The target was an SRPBCC domain-containing protein from Nisaea.

Target sequence: MTLTFLKSPRGADPVVVEGRFKVPPERLFRAWTTPEDLLNWFGGDNMLETAKVDLRTGGSWHFTFEEKDGTRDVLHGEYLEVEAPSRLVFSWRHHKLTEAGRGEDTPASEVTLTFEADGEETFMRLVHRHVESEGSRSNIGGGWEASFSKIRALVEETATETAPLETA

Starting nanobody (VHH) binder, numbered sequentially along the chain: EVQLVESGGGLVQAGGSLRLSCAASGFTVGDYSMGWYRQAPGKQRVVVASINRRGRTFYANSVKGRFTISRDNAKNTVYLQMNSLKPEDTAVYYCARLDFEGWGYTASWGQGTQVTVSS

Structure prediction before any mutation:
């Protein structure tokens, strides 16, 4: 299976995912920052249950989704930089919620997103740094690959990326 | 062993309908998130629709309102009803079982079924 968006070797630090999207930067920025859009694409195919966003430098974000064993994953962090529509930087922590209570947070990692206009397209690049283990970095890389696919599917109105636009 | 077998593809005129089936074995479809993906020649495989364990669905913008994902737990089968088909829907369609581990995931794929929509 050809990976479309993941550019770093599996398990490498940082994880680098990037691609071109047939929408302006504002639309992609909105997809990453609007709870309605986040609920549609974030969390891979195990869709978010909740998405809370306080979009400002120093504001927090908090996402919850259910795992197949009935526990919940909580992803959360703080926005470190908010530069609409071109740049978003946030910290990333994860813990589980079980019947026994709240698990320990992972050490903070950091996501940097950039959106660079290129004509009618946007180049979106994600760099995820400071994820501790090679296994976690490999899993996160797969998750971001799938996420970029869902984002493209969510925001683009046509699926034709490389095919000629002319007919007959 | 996990197996996914797609069927129901074929040649259809624009505006027509097809129903794809994904027969699963080795696991219960209701216990997993399941998805339909498609790949045109020379292009990347992209998500079309998915359904989670609780029945919540996702649809690509290009198919929303035209395609419906569903499942029948008694038959251990996932379906994609495709209406109002367009030539742009021409692709190999793949069924996937999605396994989440923390934030990341892996997919188990079927072999695919060809859908060709003529003008």
């Amino acid at each position: 299976m050809t990976l479309t968006f993941l550019k770093s070797p599996r398990g490498a630090d940082p994880v680098v995912v990037e691609g071109r999207f047939k929408v302006p930067p504002e639309r992609l920025f909105r997809a990453w920052t609007t709870p309605e859009d986040l609920l549609n694409w974030f969390g891979g195919d195990n869709m978010l249950e909740t998405a809370k966003v306080d979009l400002r430098t120093g504001g927090s974000w908090h996402f919850t989704f259910e795992e197949k064993d009935g526990t919940r994953d909580v992803l959360h962090g703080e926005y470190l930089e908010v530069e609409a529509p071109s740049r978003l930087v946030f910290s990333w922590r994860h813990h589980k919620l079980t019947e026994a209570g709240r698990g320990e947070d992972t050490p903070a990692s950091e996501v940097t997103l950039t959106f660079e206009a290129d004509g009618e397209e946007t180049f979106m690049r994600l760099v995820h740094r400071h994820v501790e283990s090679e296994g976690s970095r490999s899993n996160i890389g797969g998750g971001w690959e799938a996420s970029f696919s869902k984002i493209r599917a969510l925001v683009e109105e046509t699926a034709t990326e490389t095919a000629p636009l002319e007919t007959a | 062993e996990v197996q996914l077998v797609e069927s129901g593809g074929g040649l259809v005129q624009a505006g027509g309908s097809l129903r794809l089936s994904c027969a699963a074995s080795g696991f219960t479809v209701g216990d997993y998130s399941m998805g339909w993906y498609r790949q045109a020649p020379g292009k990347q495989r992209v998500v079309v629709a998915s359904i989670n364990r609780r029945g919540r669905t996702f649809y690509a913008n290009s198919v929303k309102g035209r395609f419906t994902i569903s499942r029948d737990n008694a038959k251990n089968t996932v379906y994609l009803q495709m209406n109002s088909l367009k030539p742009e829907d021409t692709a190999v369609y793949y069924c996937a079982r999605l396994d989440f581990e923390g934030w990341g995931y892996t997919a188990s794929w079927g072999q695919g079924t060809q859908v060709t929509v003529s003008s």

All structures and binding effects described here were computed, and confirming them would take experiments.

## Design 1

N52V+F100L gave a predicted loss against the starting sequence. In the binder, N52 of CDR2 had grazed target D45, N46 and M47, while F100 of CDR3 had rested on D45 and N46. The swaps removed a polar amide and a flat ring, but no reliable complex emerged to show which mattered.

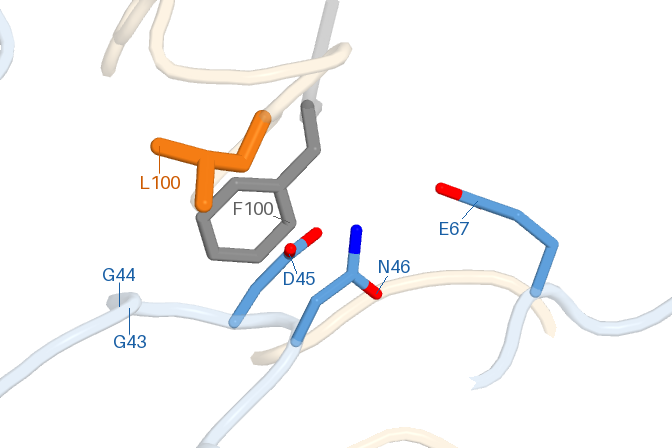
F100L near target D45 and N46, with the old side chain gray, the new one orange and target residues blue. The close-ups each come from a single predicted structure, whose polar contacts are dashed; only those that persist from model to model count as bonds in the text.

## Design 2

L98K+Y105F, both in CDR3, was predicted to diminish binding. L98 had touched target D45, and Y105 had lain against target A146. A lysine near an aspartate can form a salt bridge, but this variant could not be placed with confidence, leaving the loss unexplained.

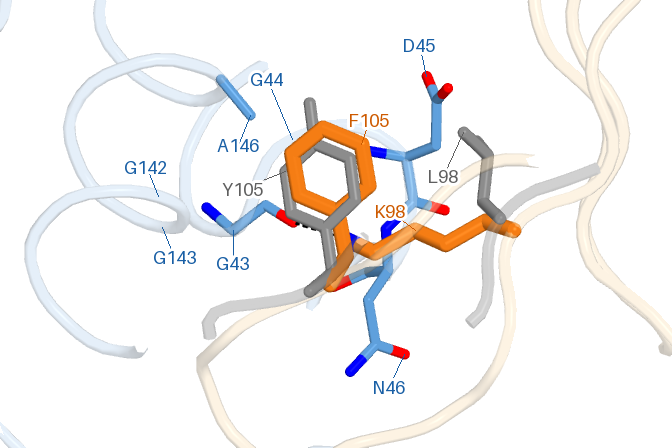
L98K+Y105F near target D45, G143 and A146.

## Design 3

S33Y+S50A brought a predicted loss. The serines, in CDR1 and CDR2, had both hydrogen-bonded to target D45, S33 through that residue's backbone. The new binding geometry was uncertain, but tyrosine may have been too bulky, and alanine had no hydroxyl to offer.

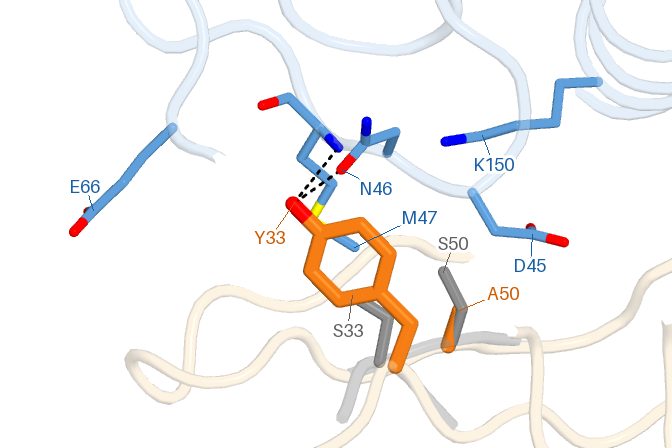
S33Y+S50A near target D45, N46 and K150.

## Design 4

F100W+W103F was predicted to boost binding and became the parent sequence. The larger W100 kept target D45 and N46 and also reached A146. F103 stayed in the hydrophobic pocket formed by target F42, W92, I140 and W144, giving up G43, F65 and L75 while adding G143. Binder framework residue N61 gained a hydrogen bond to the backbone of target L154. The exchanged ring sizes probably fitted better, though neither swap could be credited alone.

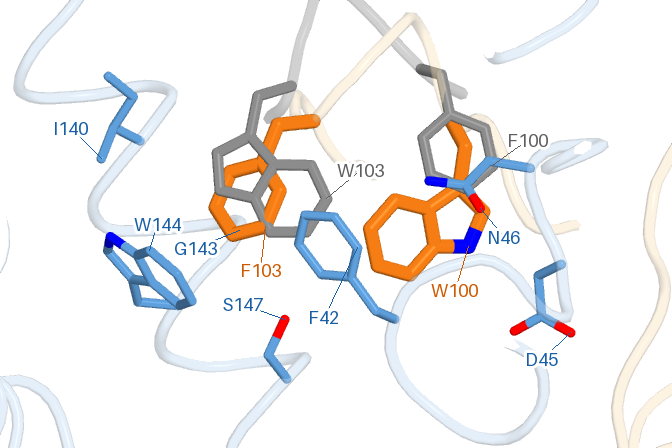
F100W+W103F among target F42, D45, N46, I140 and W144.

## Design 5

S50D+F103V produced a predicted loss. D50 traded the bond to target D45 for one to N46 and a salt bridge with K150. The smaller V103 touched only target W92 and I140. An underfilled pocket, or a new acid near D45, may have outweighed the salt bridge.

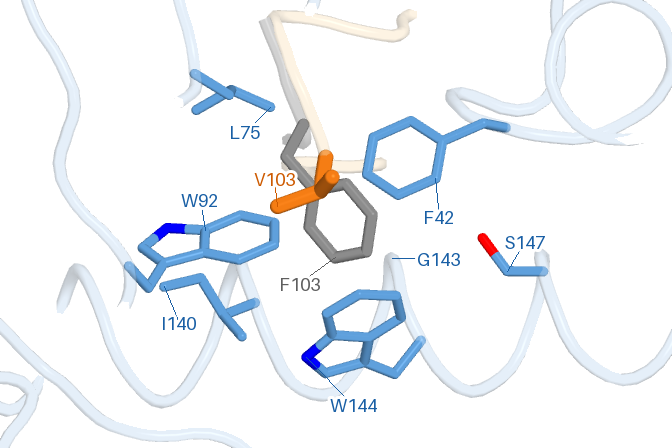
F103V among target F42, W92, I140 and W144.

## Design 6

With N52S+F103W, predicted binding fell. S52 touched target M47 as asparagine had, and W103 kept the pocket contacts while adding target L75. However, the binder shifted, and its R54 lost both target M47 and a salt bridge to E66. Accommodating the larger ring may have cost contacts elsewhere.

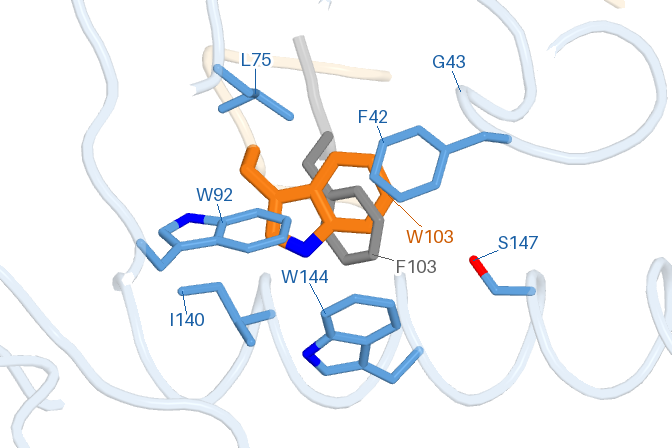
F103W among target F42, L75, W92 and W144.

## Design 7

R53G+F103H led to a large predicted loss. In CDR2, R53 had leaned on target M47 and K68, a contact that glycine lacked the side chain to reproduce. Histidine, more polar than phenylalanine, probably suited the greasy pocket poorly, although no dependable model was available to check this.

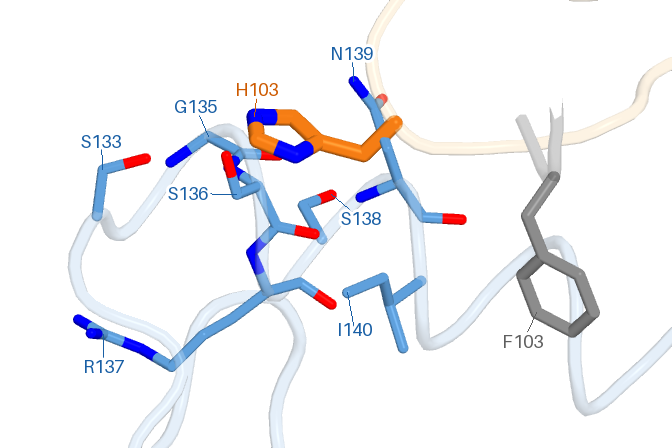
F103H, laid onto the earlier design's pose, near target S136, N139 and I140.

## Design 8

R54G+F58W, both in CDR2, was predicted to diminish binding sharply. R54 had touched target M47 and paired with E66, while F58 had sat against target N40, K150, A153 and L154. The variant's placement was unresolved, so lost charge pairing, a looser loop and crowding by tryptophan all remained possible causes.

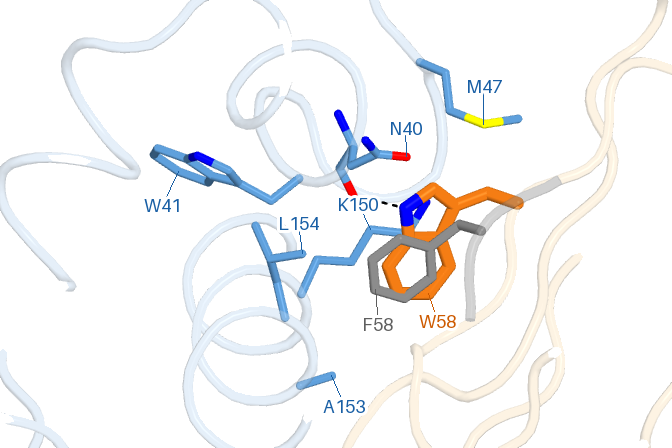
F58W near target N40, K150, A153 and L154.

## Design 9

L98H+F103Y gave a predicted loss. This came despite new hydrogen bonds, including one from H98 to target D45. Y103 kept target W92 and I140 but exchanged F42, G143 and W144 for L75 and H94. Its hydroxyl may have drawn the ring out of a better hydrophobic seat.

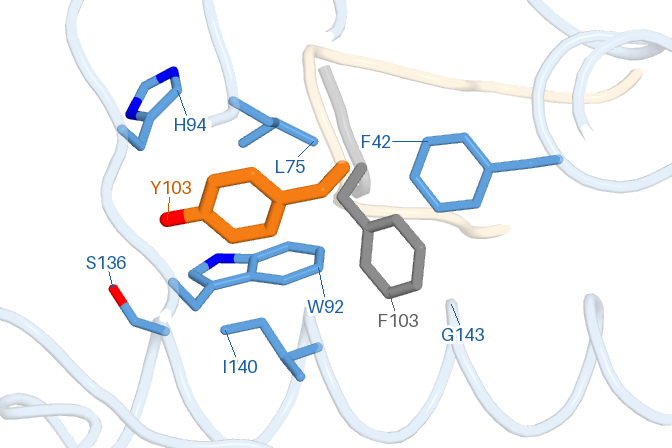
F103Y among target F42, L75, W92, H94 and I140.

## Design 10

Y32D+L98D yielded a predicted gain, and both swaps entered the parent sequence. In CDR1, D32 replaced tyrosine's hydrogen bond to target K68 with a salt bridge. D98 lost leucine's contact with target D45 and found no lasting partner, while binder framework residue Q44 gained contacts with target F5 and R152. Charge pairing with K68 was a plausible source of the gain, but was not tested alone.

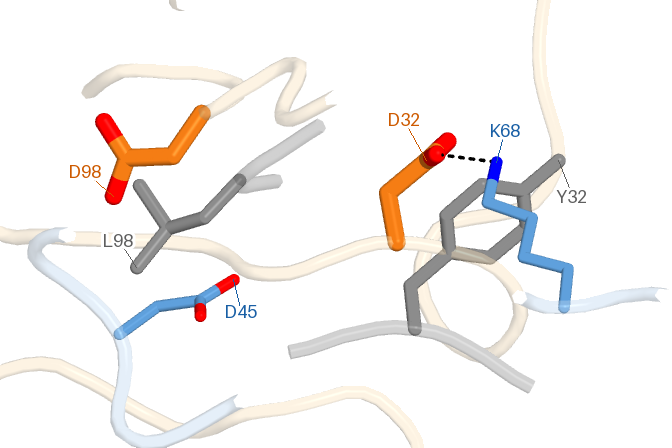
Y32D+L98D near target K68 and D45.

## Design 11

N52H+R54F left predicted binding about level, so the parent sequence stayed. H52 settled against target M47, whereas F54 gave up the salt bridge to target E66, and binder R53 lost its bond to the backbone of target E67. New packing may have offset the missing polar contacts.

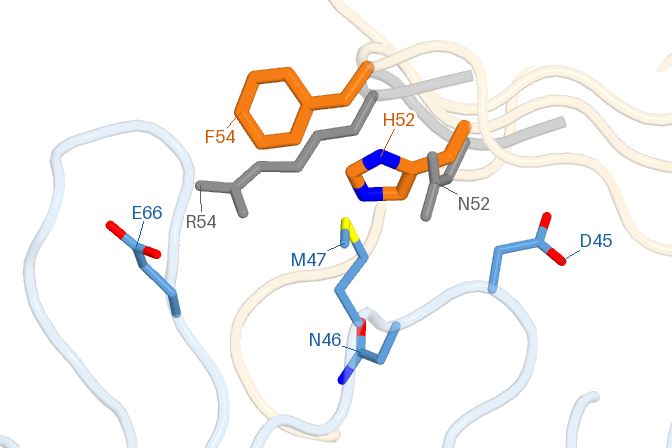
N52H+R54F near target M47 and E66.

## Design 12

W100F+F103W caused a large predicted loss. With the starting rings restored, both positions lost target G143 but kept their other partners. The result reinforced design 4, although such modest contact changes did not explain its size.

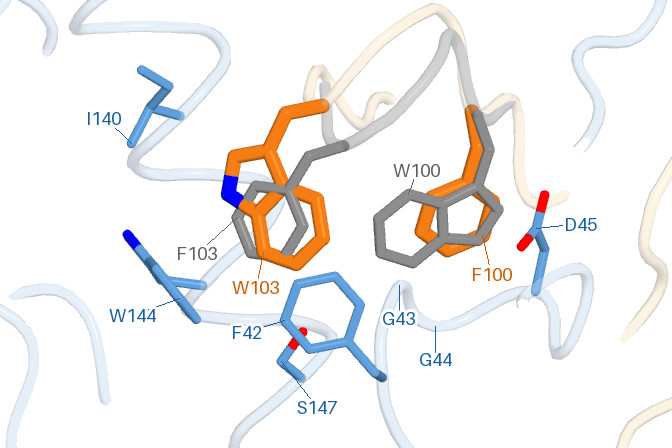
W100F+F103W among target F42, G43, D45, I140 and W144.

## Design 13

E101R+F103W was predicted to diminish binding. In CDR3, E101 had only brushed target E67, and arginine found no stable partner. W103 lost target G43, G143 and W144, again suggesting that the larger ring fitted less well, though the charge reversal could also have contributed.

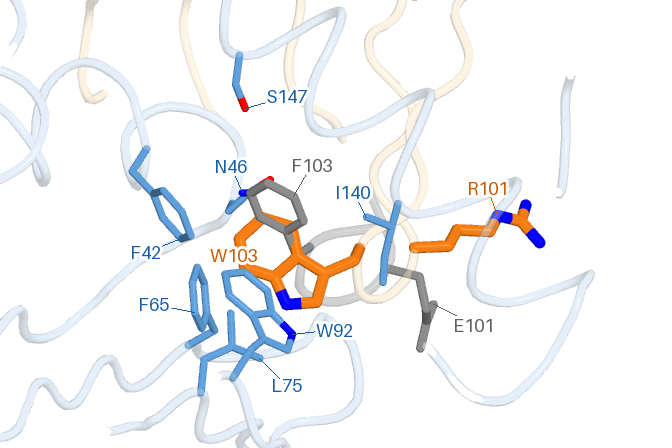
E101R+F103W near target F42, L75, W92 and I140.

## Design 14

S33T+F103G resulted in a large predicted loss. T33 stayed against target D45 and added a hydrogen bond to its backbone, but G103 made only a glancing contact with target I140. Emptying the hydrophobic pocket was the likelier cause.

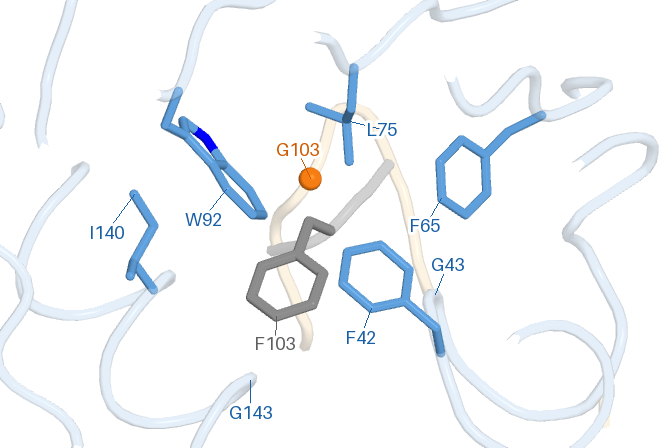
F103G among target F42, L75, W92 and I140.

## Design 15

For S33M+F58M, the predicted loss was steep. M33 touched target G44 as well as D45, but M58 merely skimmed the target where F58 had pressed on K150 and A153. Binder F103 also lost target L75. A flexible chain may have been a poor substitute for a flat ring against this helix.

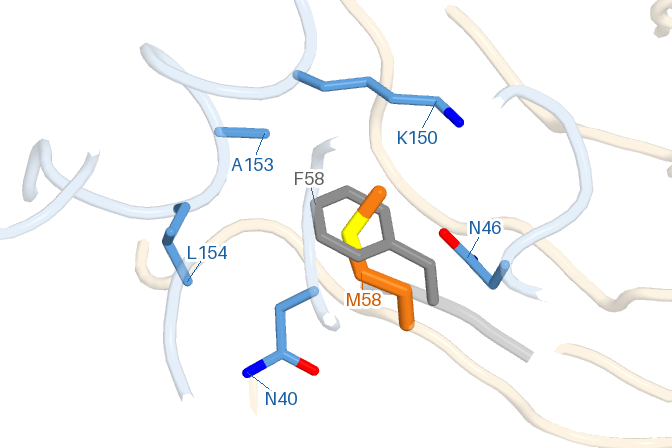
F58M near target N40, K150 and A153.

## Design 16

W100Y+F103W was predicted to diminish binding greatly. Y100 kept target G44 and D45 but no longer reached G43, G143 or A146. W103 exchanged target F42, G43, G143 and W144 for H94 and V131. Both rings lost contact with the helix around G143, which probably contributed.

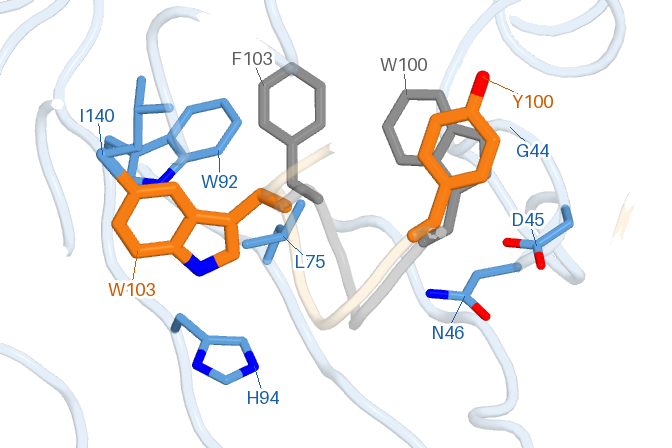
W100Y+F103W among target G44, D45, W92, H94 and I140.

## Design 17

R56S+G104E gave a predicted gain and became the parent sequence. In CDR2, R56 had scarcely reached target L39, and serine made no consistent contact. In CDR3, where glycine had only grazed target N139, E104 lay against S136 and N139 and hydrogen-bonded to both. Neighboring binder Y105 gained target G143. A carboxylate accepting bonds from these polar residues was the likelier explanation, though the swaps were not separated.

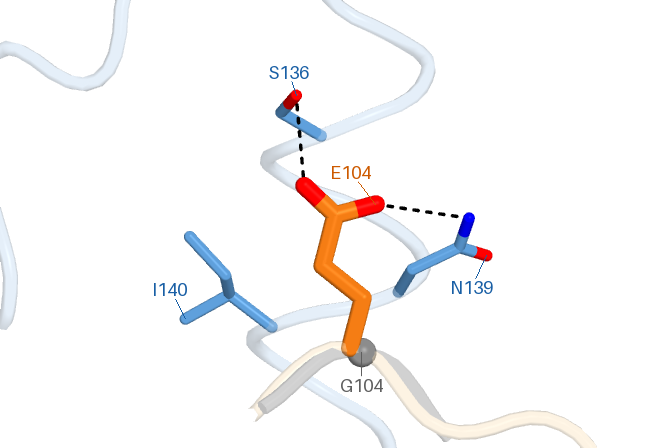
G104E near target S136, N139 and I140.

## The resulting sequence

The best design overall was design 17, which carried Y32D+R56S+L98D+F100W+W103F+G104E and showed a large predicted gain over the start.

Final sequence: EVQLVESGGGLVQAGGSLRLSCAASGFTVGDDSMGWYRQAPGKQRVVVASINRRGSTFYANSVKGRFTISRDNAKNTVYLQMNSLKPEDTAVYYCARDDWEGFEYTASWGQGTQVTVSS

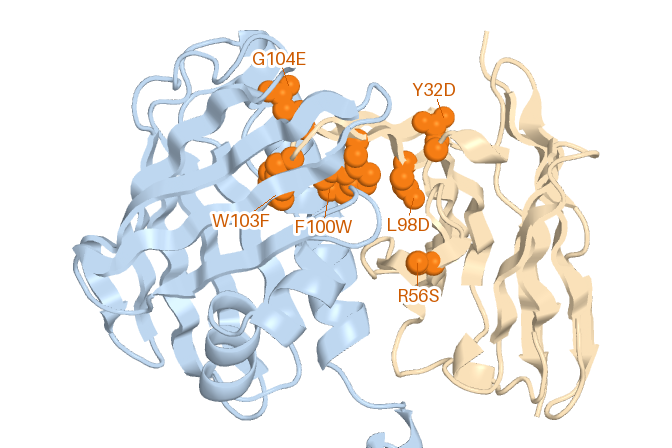
The final complex, with the target pale blue, the binder pale orange and side chains that differ from the start as orange spheres.

Because swaps came in pairs, preferences at single positions remained inferences. In CDR3, the predictions favored phenylalanine at 103, in the pocket of target F42, L75, W92, I140 and W144, together with tryptophan at 100, spanning target D45 to A146. Around that core they favored an acid at binder position 32 facing target K68 and a hydrogen-bond acceptor at 104 facing target S136 and N139. They also favored keeping small hydroxyl side chains at binder positions 33 and 50 beside target D45, and phenylalanine at 58 against target K150 and A153.

The predictions argued against a smaller, larger or more polar replacement for F103, a smaller side chain at 100, bulk at 33 and replacement of F58. They also disfavored designs that gained hydrogen bonds or salt bridges while giving up aromatic packing in the pocket.